Refining a minibinder against a Streptomyces DUF6197 protein

The target was a DUF6197 family protein from Streptomyces. Its binding site was a hydrophobic patch spanning a loop and adjoining helices, bordered by charged side chains and accessible backbone.

Target sequence: MNHTPQVLRDAASLINEHGLYTGEQFVGPDGSYDLVAAIYQAGARILPGAFRTDAAAAIAFIKGCKRAMDAIRAFYTTLQAAYPEAHDDDEVIDTVSVWAEKGDWGPDQQPPTTSEIIGRLLRAAEALETQDSTTLAA

Starting binder, 77 residues: SIEEILEKIKEIVEDGSEDAEDQVEKLVASIKKKADSTEEYDELLEEAIDYLLENISEEDKEKAIKAFNKLQNILLD

Structure prediction before any mutation:
Amino acid sequence: MNHTPQVLRDAASLINEHGLYTGEQFVGPDGSYDLVAAIYQAGARILPGAFRTDAAAAIAFIKGCKRAMDAIRAFYTTLQAAYPEAHDDDEVIDTVSVWAEKGDWGPDQQPPTTSEIIGRLLRAAEALETQDSTTLAA
Amino acid sequence: SIEEILEKIKEIVEDGSEDAEDQVEKLVASIKKKADSTEEYDELLEEAIDYLLENISEEDKEKAIKAFNKLQNILLD
């Protein structure tokens, strides 16, 4: 069963409810979520305290969660044209986090708004469902 | 109660077994027996993994995360 579209939609809902965080670690002092943390919680259903205090442990949780990592990779594919090629999951995670903070790579970087991030999550989810429907029909 | 479940989880962790995967499996099984809802299950699981990671060596932390991820992927599949 492909959970990725629903994980992306749930991540959009989490960011909409709690706000976007782009500072150090993965969760802000006001309870707002880094984009990657929102996708993780959407996939894993929990958010370990390491997301506030231990970035290395948080990354280990993310990389080993199939639901979260599949959704992060799917979101990453919408960014590929604007970023250097990622060669492993660490670079995929980093690309998604940096994009959420600074926007498209290049000389004219503009941070996305929270609404733009939510919209991209929802469009990525819709594109995957359209793709899956076409594949199944074939 | 949640407090009673957490105390049992603490006892399992403090047993000092070097088998972190077995410890994580016991924690998950204990939570499944006690939780009355999906929301309570998720809350207890989050608290349990946080407690475990705060009370083991850095060497064992990576093993515990790997075991947790393996179990969670199976349960969420």

Nothing here was measured: all structures and effects on binding are computed predictions.

Target I46, P48 and F61 formed the middle of the patch, covered by binder I49, L53 and F68. The binder's third helix ran along the target loop from R45 to G49, while its fourth reached from target D54 to R67. Each step changed the template, meaning the best design so far.

The first step was D50→N/F68→Y/L76→I, after which the binder was predicted to bind more loosely. N50 kept the hydrogen bond to the backbone of target G49 but no longer lay against target P48. Binder Y68 covered target I46 and F61 as before, while I76 held target R67 and let go of A44. Binder E46 also lost its bond to the backbone of target L47. These scattered losses may have added up, and the starting design remained the template.

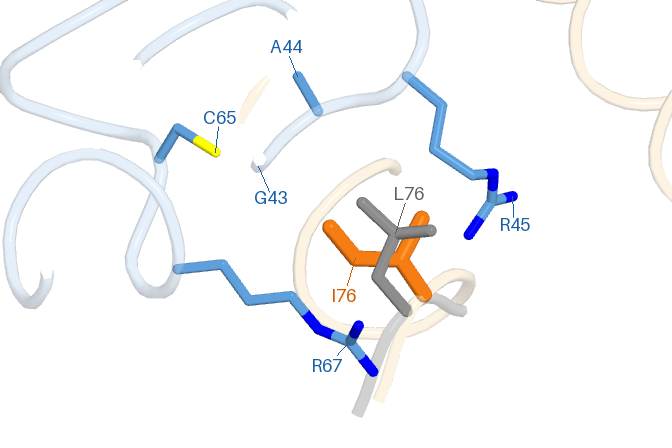
L76→I near target G43, A44, R45, C65 and R67, with the old side chain gray, the new one orange and target residues blue. Only one of the repeated predictions is pictured each time, with dashes for its possible hydrogen bonds; some don't hold up in repeat predictions, and the text doesn't count them.

Variant D50→P/F68→Y/L76→F was predicted to lower affinity sharply. It could not be placed on the target reliably, leaving no contacts to read. Proline lacks the amide hydrogen that a helix needs, so a disturbed third helix is plausible, although P50 was not tested alone.

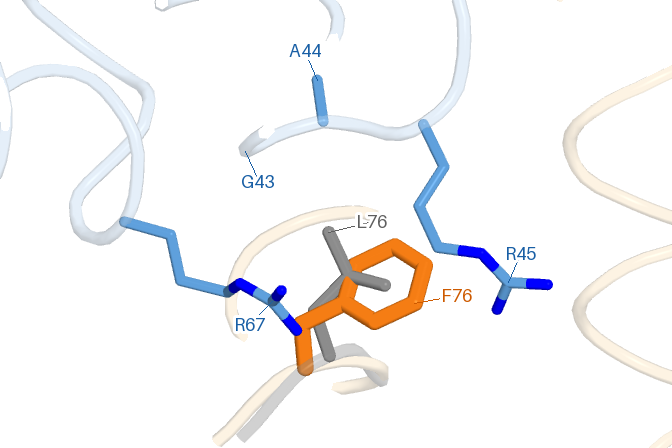
L76→F beside target G43, A44, R45 and R67.

Modelling placed T38→E/L75→V above the template. T38, on the third helix, had only grazed target R45, whereas the longer, negatively charged glutamate formed a salt bridge with it, joining binder D42 on the same arginine. Position 75 made no lasting target contact with either side chain. The bridge is the likelier explanation, but the changes were not separated, and both entered the template.

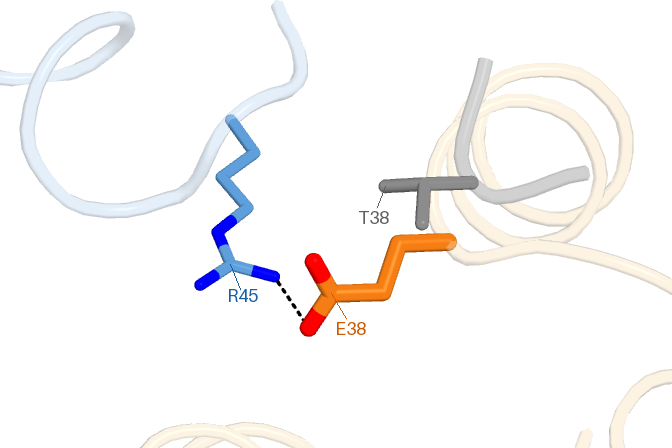
T38→E beside target R45.

E46→R/N73→Q was expected to weaken the complex. E46 had rested on target I46 and L47 and hydrogen-bonded to the L47 backbone, but arginine kept only the I46 contact. N73 had bonded to the backbone of target G64 and K66, and glutamine, one methylene longer, found no stable partner. Binder L45 settled onto target I46, while binder L76 left target A44. The lost backbone bonds probably mattered, since they depend closely on side-chain reach and direction.

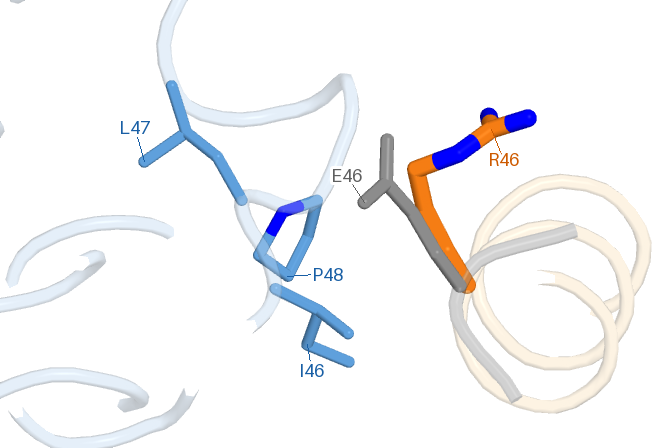
E46→R beside target I46, L47 and P48.

After L45→E/N69→P, predicted binding was far looser, and no dependable bound arrangement emerged. L45 had only brushed target I46, but N69 had bonded to the backbone of target A60 and lain against G64. Proline cannot donate that bond and may have distorted the fourth helix, while glutamate may have brought a charge too near the hydrophobic patch.

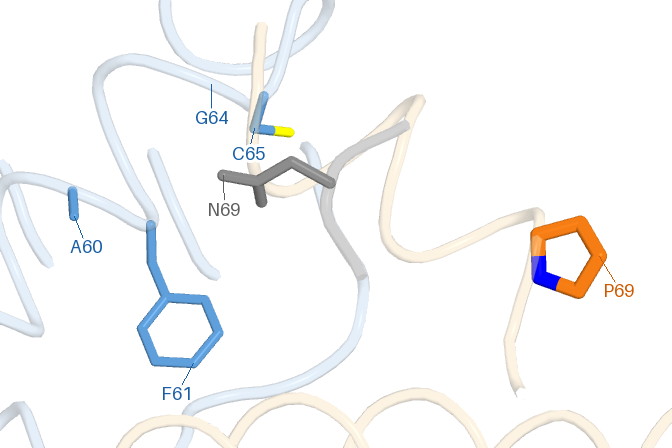
N69→P, laid onto the earlier design's pose, with target A60, F61, G64 and C65.

Variant L45→F/E46→F was computed to reduce affinity greatly. The rings added no packing: F45 made no consistent contact, and F46 merely skimmed target I46, giving up the glutamate's hold on target L47. Farther away, binder Q72 lost its bond to the backbone of target A44, and binder L76 came off target R45, suggesting that the bulk altered how the binder sat.

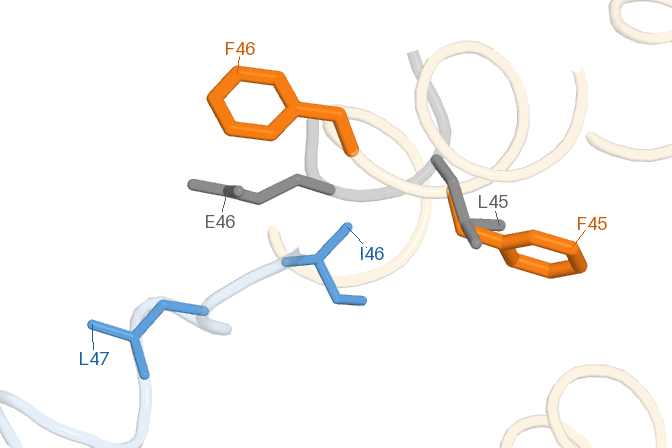
E46→F and L45→F near target I46 and L47.

The prediction for K26→Q/K32→E/D60→Q put it ahead of the template. Binder positions 26 and 32 lay on the second helix and 60 on the fourth, and none engaged the target steadily before or after. The binder became more negative overall, but the contacts do not explain the gain. All three changes were carried forward.

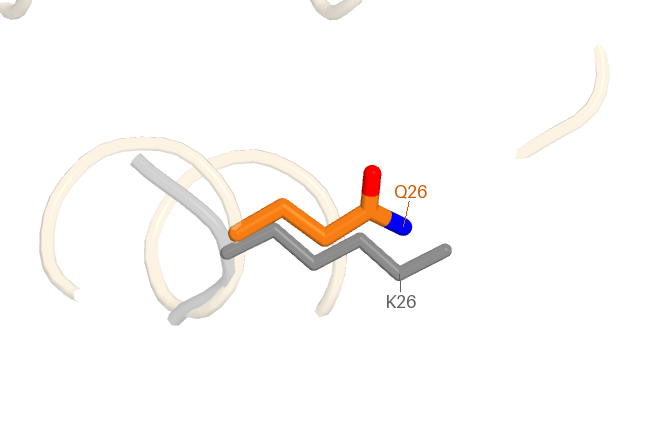
K26→Q, with no target residue near enough to draw.

D42→G/F68→M/N73→K was expected to weaken the complex severely. Glycine removed the salt bridge to target R45, methionine only grazed target F61 where the ring had covered both I46 and F61, and lysine lost the bonds to the backbone of target G64 and K66. Binder I49 took over target P48 from binder D50, and binder N69 met target F61. With losses right across the site, no single change can be blamed.

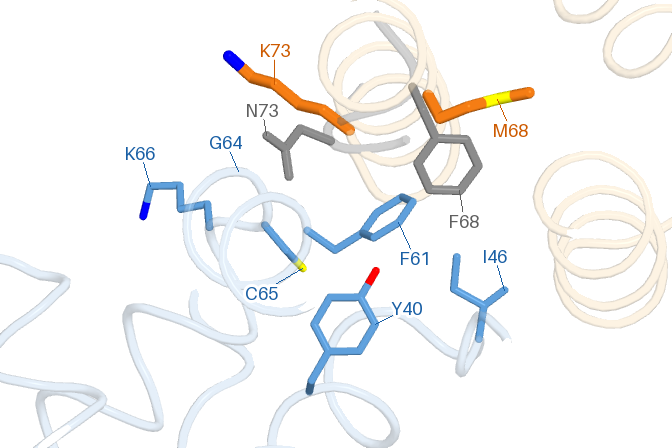
F68→M and N73→K with target Y40, I46, F61, G64, C65 and K66.

After D42→M/F68→A/N69→L, the binder was predicted to hold much less tightly. M42 lay against target R45 and I46 but could not pair with the charge. A68 reached only target F61, and L69 traded the bond to target A60 for packing on that same ring. Binder Q72 picked up target Y40, while binder I65 slipped off target A60 and F61. The new contacts apparently could not replace the polar bonds and the large side chain at 68.

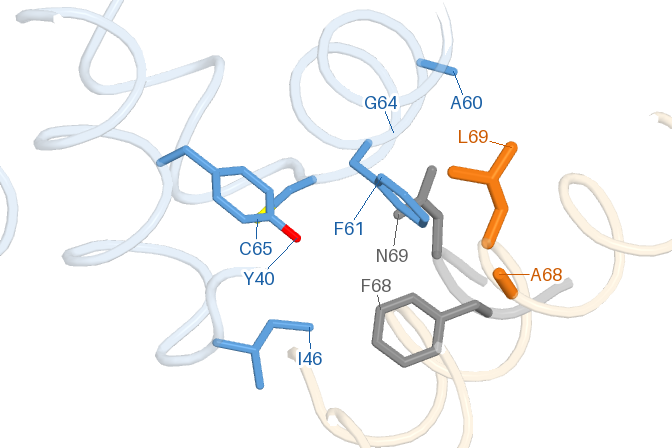
N69→L and F68→A with target Y40, I46, A60, F61, G64 and C65.

Variant E46→F/F68→V/L76→Q was modelled as strongly affinity-lowering. This time binder F46 spread over target I46, L47 and P48, though again without the backbone bond. The smaller V68 lost target I46. Q76 kept target R67 and bonded to the backbone of G43, but gave up packing on A44 and R45. Like methionine and alanine, valine at 68 failed to span target I46 and F61, a plausible shared cost.

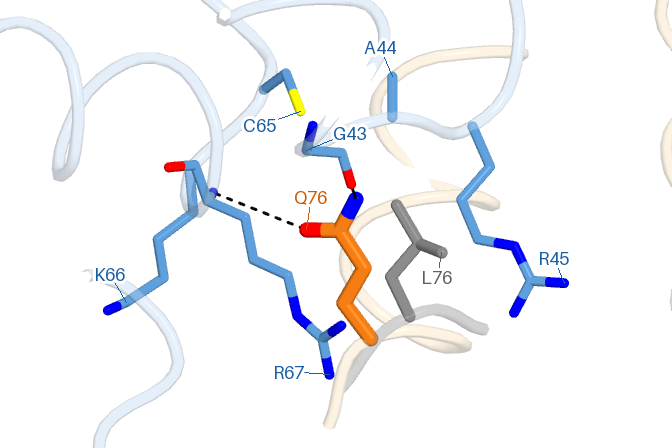
L76→Q among target G43, A44, R45, C65, K66 and R67.

Modelling put Q72→Y/N73→W far below the template. Y72 kept the bond to the backbone of target A44 and added packing on A44 and I46. W73 lay against target A44 and C65, keeping the bond to G64 but not to K66. Binder L76 lost its packing on target A44 and R67. Two large neighbouring rings may have crowded this end of the fourth helix, despite the contacts they added.

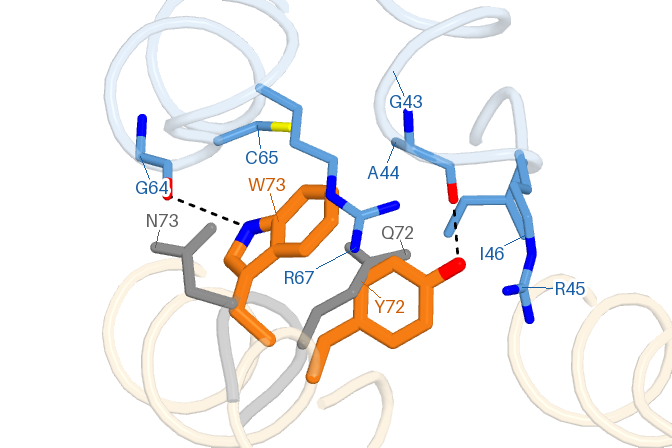
N73→W and Q72→Y with target G43, A44, R45, I46, G64, C65 and R67.

K61→R/I65→F was expected to make a weaker complex. Binder R61 preserved the salt bridge to target D54, and binder F65 covered target A57, A60 and F61 as isoleucine had. Binder E58 even ceased to sit near the like charge of target D54, so the contacts leave this loss unexplained.

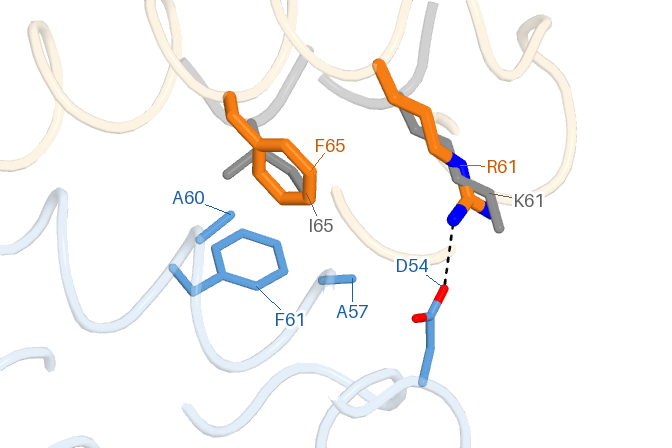
I65→F and K61→R with target D54, A57, A60 and F61.

After E46→K/L53→F/L76→M, computed binding was looser. Binder K46 still bonded to the backbone of target L47 but stopped packing against that residue. F53 stayed on target F61, and M76 kept target R45 and R67 while losing A44. Binder L45 gained target I46, and binder D50 came away from target P48. Thinner packing along the target loop may account for the decline.

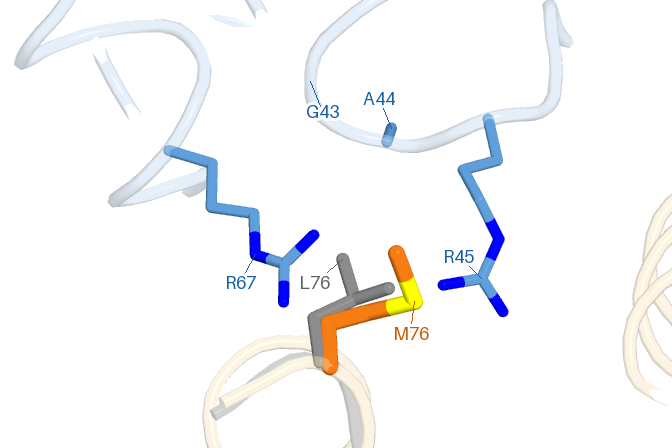
L76→M beside target G43, A44, R45 and R67.

Variant L45→N/L76→M was predicted to lower affinity. Here methionine reproduced all the contacts of L76. Binder N45 lost the leucine's faint touch on target I46, and binder Q72 lost its bond to target A44. Asparagine favors helices less than leucine does, so the cost may have been indirect, though methionine cannot be cleared.

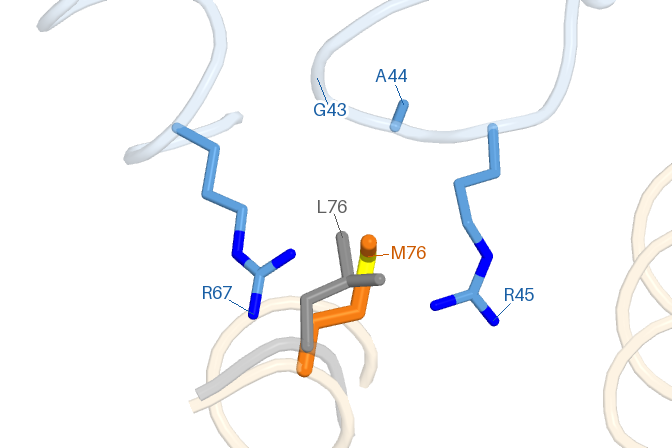
L76→M with target G43, A44, R45 and R67 around it.

The prediction for I49→Y/Q72→Y fell far short of the template, with no trustworthy placement on the target. Binder I49 had sat on target F61, and Q72 had bonded to the backbone of target A44. Tyrosine may have been too bulky at either position. Both variants carrying Y72 fared badly, but neither isolated it.

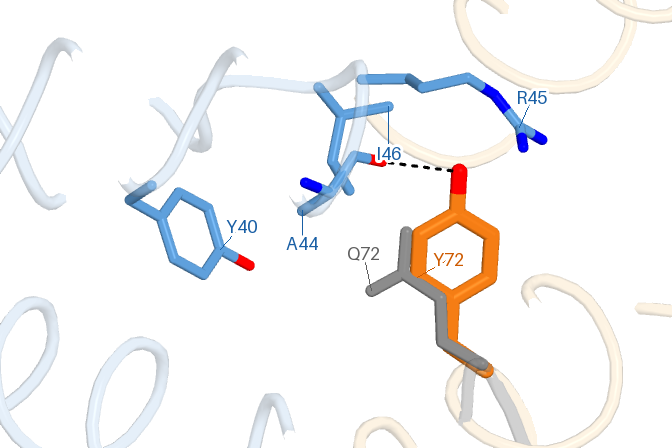
Q72→Y near target Y40, A44, R45 and I46.

E46→N/I65→L was expected to loosen the complex. The shorter N46 kept the bond to target L47 without packing against it, and binder L65 held target A57 and F61 but lost A60. Binder E58 and K61 both disengaged from target D54, breaking the lysine's salt bridge, and the backbone of binder L76 lost its bond to target R67. Losses at both ends suggest that the fourth helix had shifted.

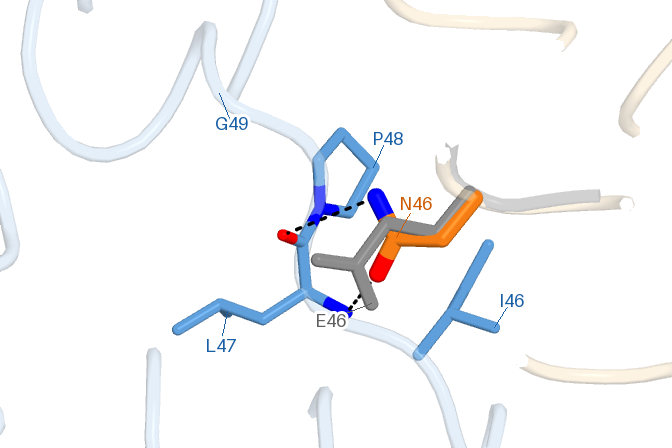
E46→N beside target I46, L47, P48 and G49.

After E18→L/Q72→H, the binder was predicted to bind more tightly. Position 18 lay in a binder loop and had no persistent target contact in either form. Histidine, a compact hydrogen-bond donor, kept the glutamine's bond to the backbone of target A44, while binder L76 lost its packing on target R67. Nothing in these contacts accounts for the gain or assigns it to either change. Both were kept.

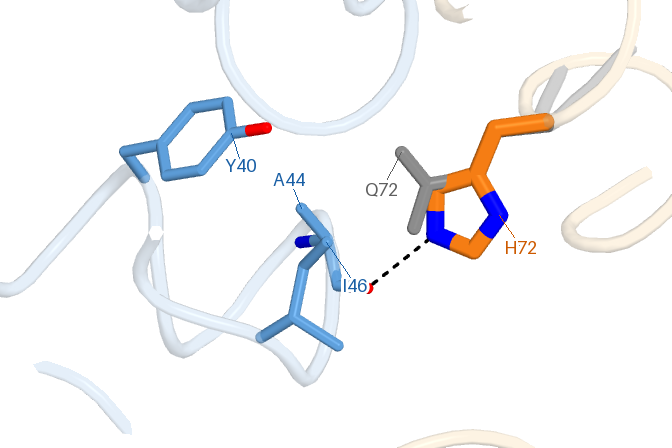
Q72→H near target Y40, A44 and I46.

That variant was the best overall, carrying E18→L/K26→Q/K32→E/T38→E/D60→Q/Q72→H/L75→V. It was predicted to be far better than the starting design, and its interface was modelled with confidence.

Final binder: SIEEILEKIKEIVEDGSLDAEDQVEQLVASIEKKADSEEEYDELLEEAIDYLLENISEEQKEKAIKAFNKLHNIVLD

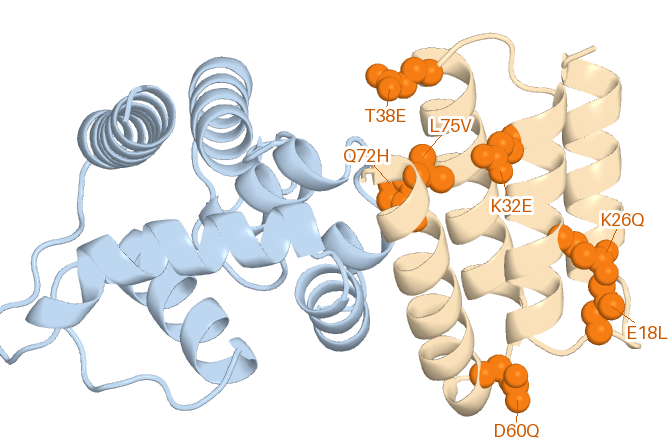
The whole final complex, with the target pale blue, the binder pale orange and side chains that differ from the start as orange spheres.

Against this target, the predictions favored a hydrophobic centre of binder I49, L53, I65 and F68 around target F61, with the ring at 68 also reaching target I46, and leucine at 76 against target A44 and R45. They favored complementary charges at the edges: acids at binder 38 and 42 for target R45, and lysine at binder 61 for target D54. The rest of the interface relied on polar side chains bonding to the target's backbone, with binder E46 to target L47, D50 to G49, N69 to A60, H72 to A44, and N73 to G64 and K66.

Because changes always came in groups, these preferences are inferences. With that limit, the predictions argued against proline in the contacting helices, smaller side chains at 68, bulkier aromatics along the interface, and trading backbone hydrogen bonds for extra hydrophobic contact. Every favored variant kept the existing polar bonds and included changes outside the interface, so those positions deserve exploring too.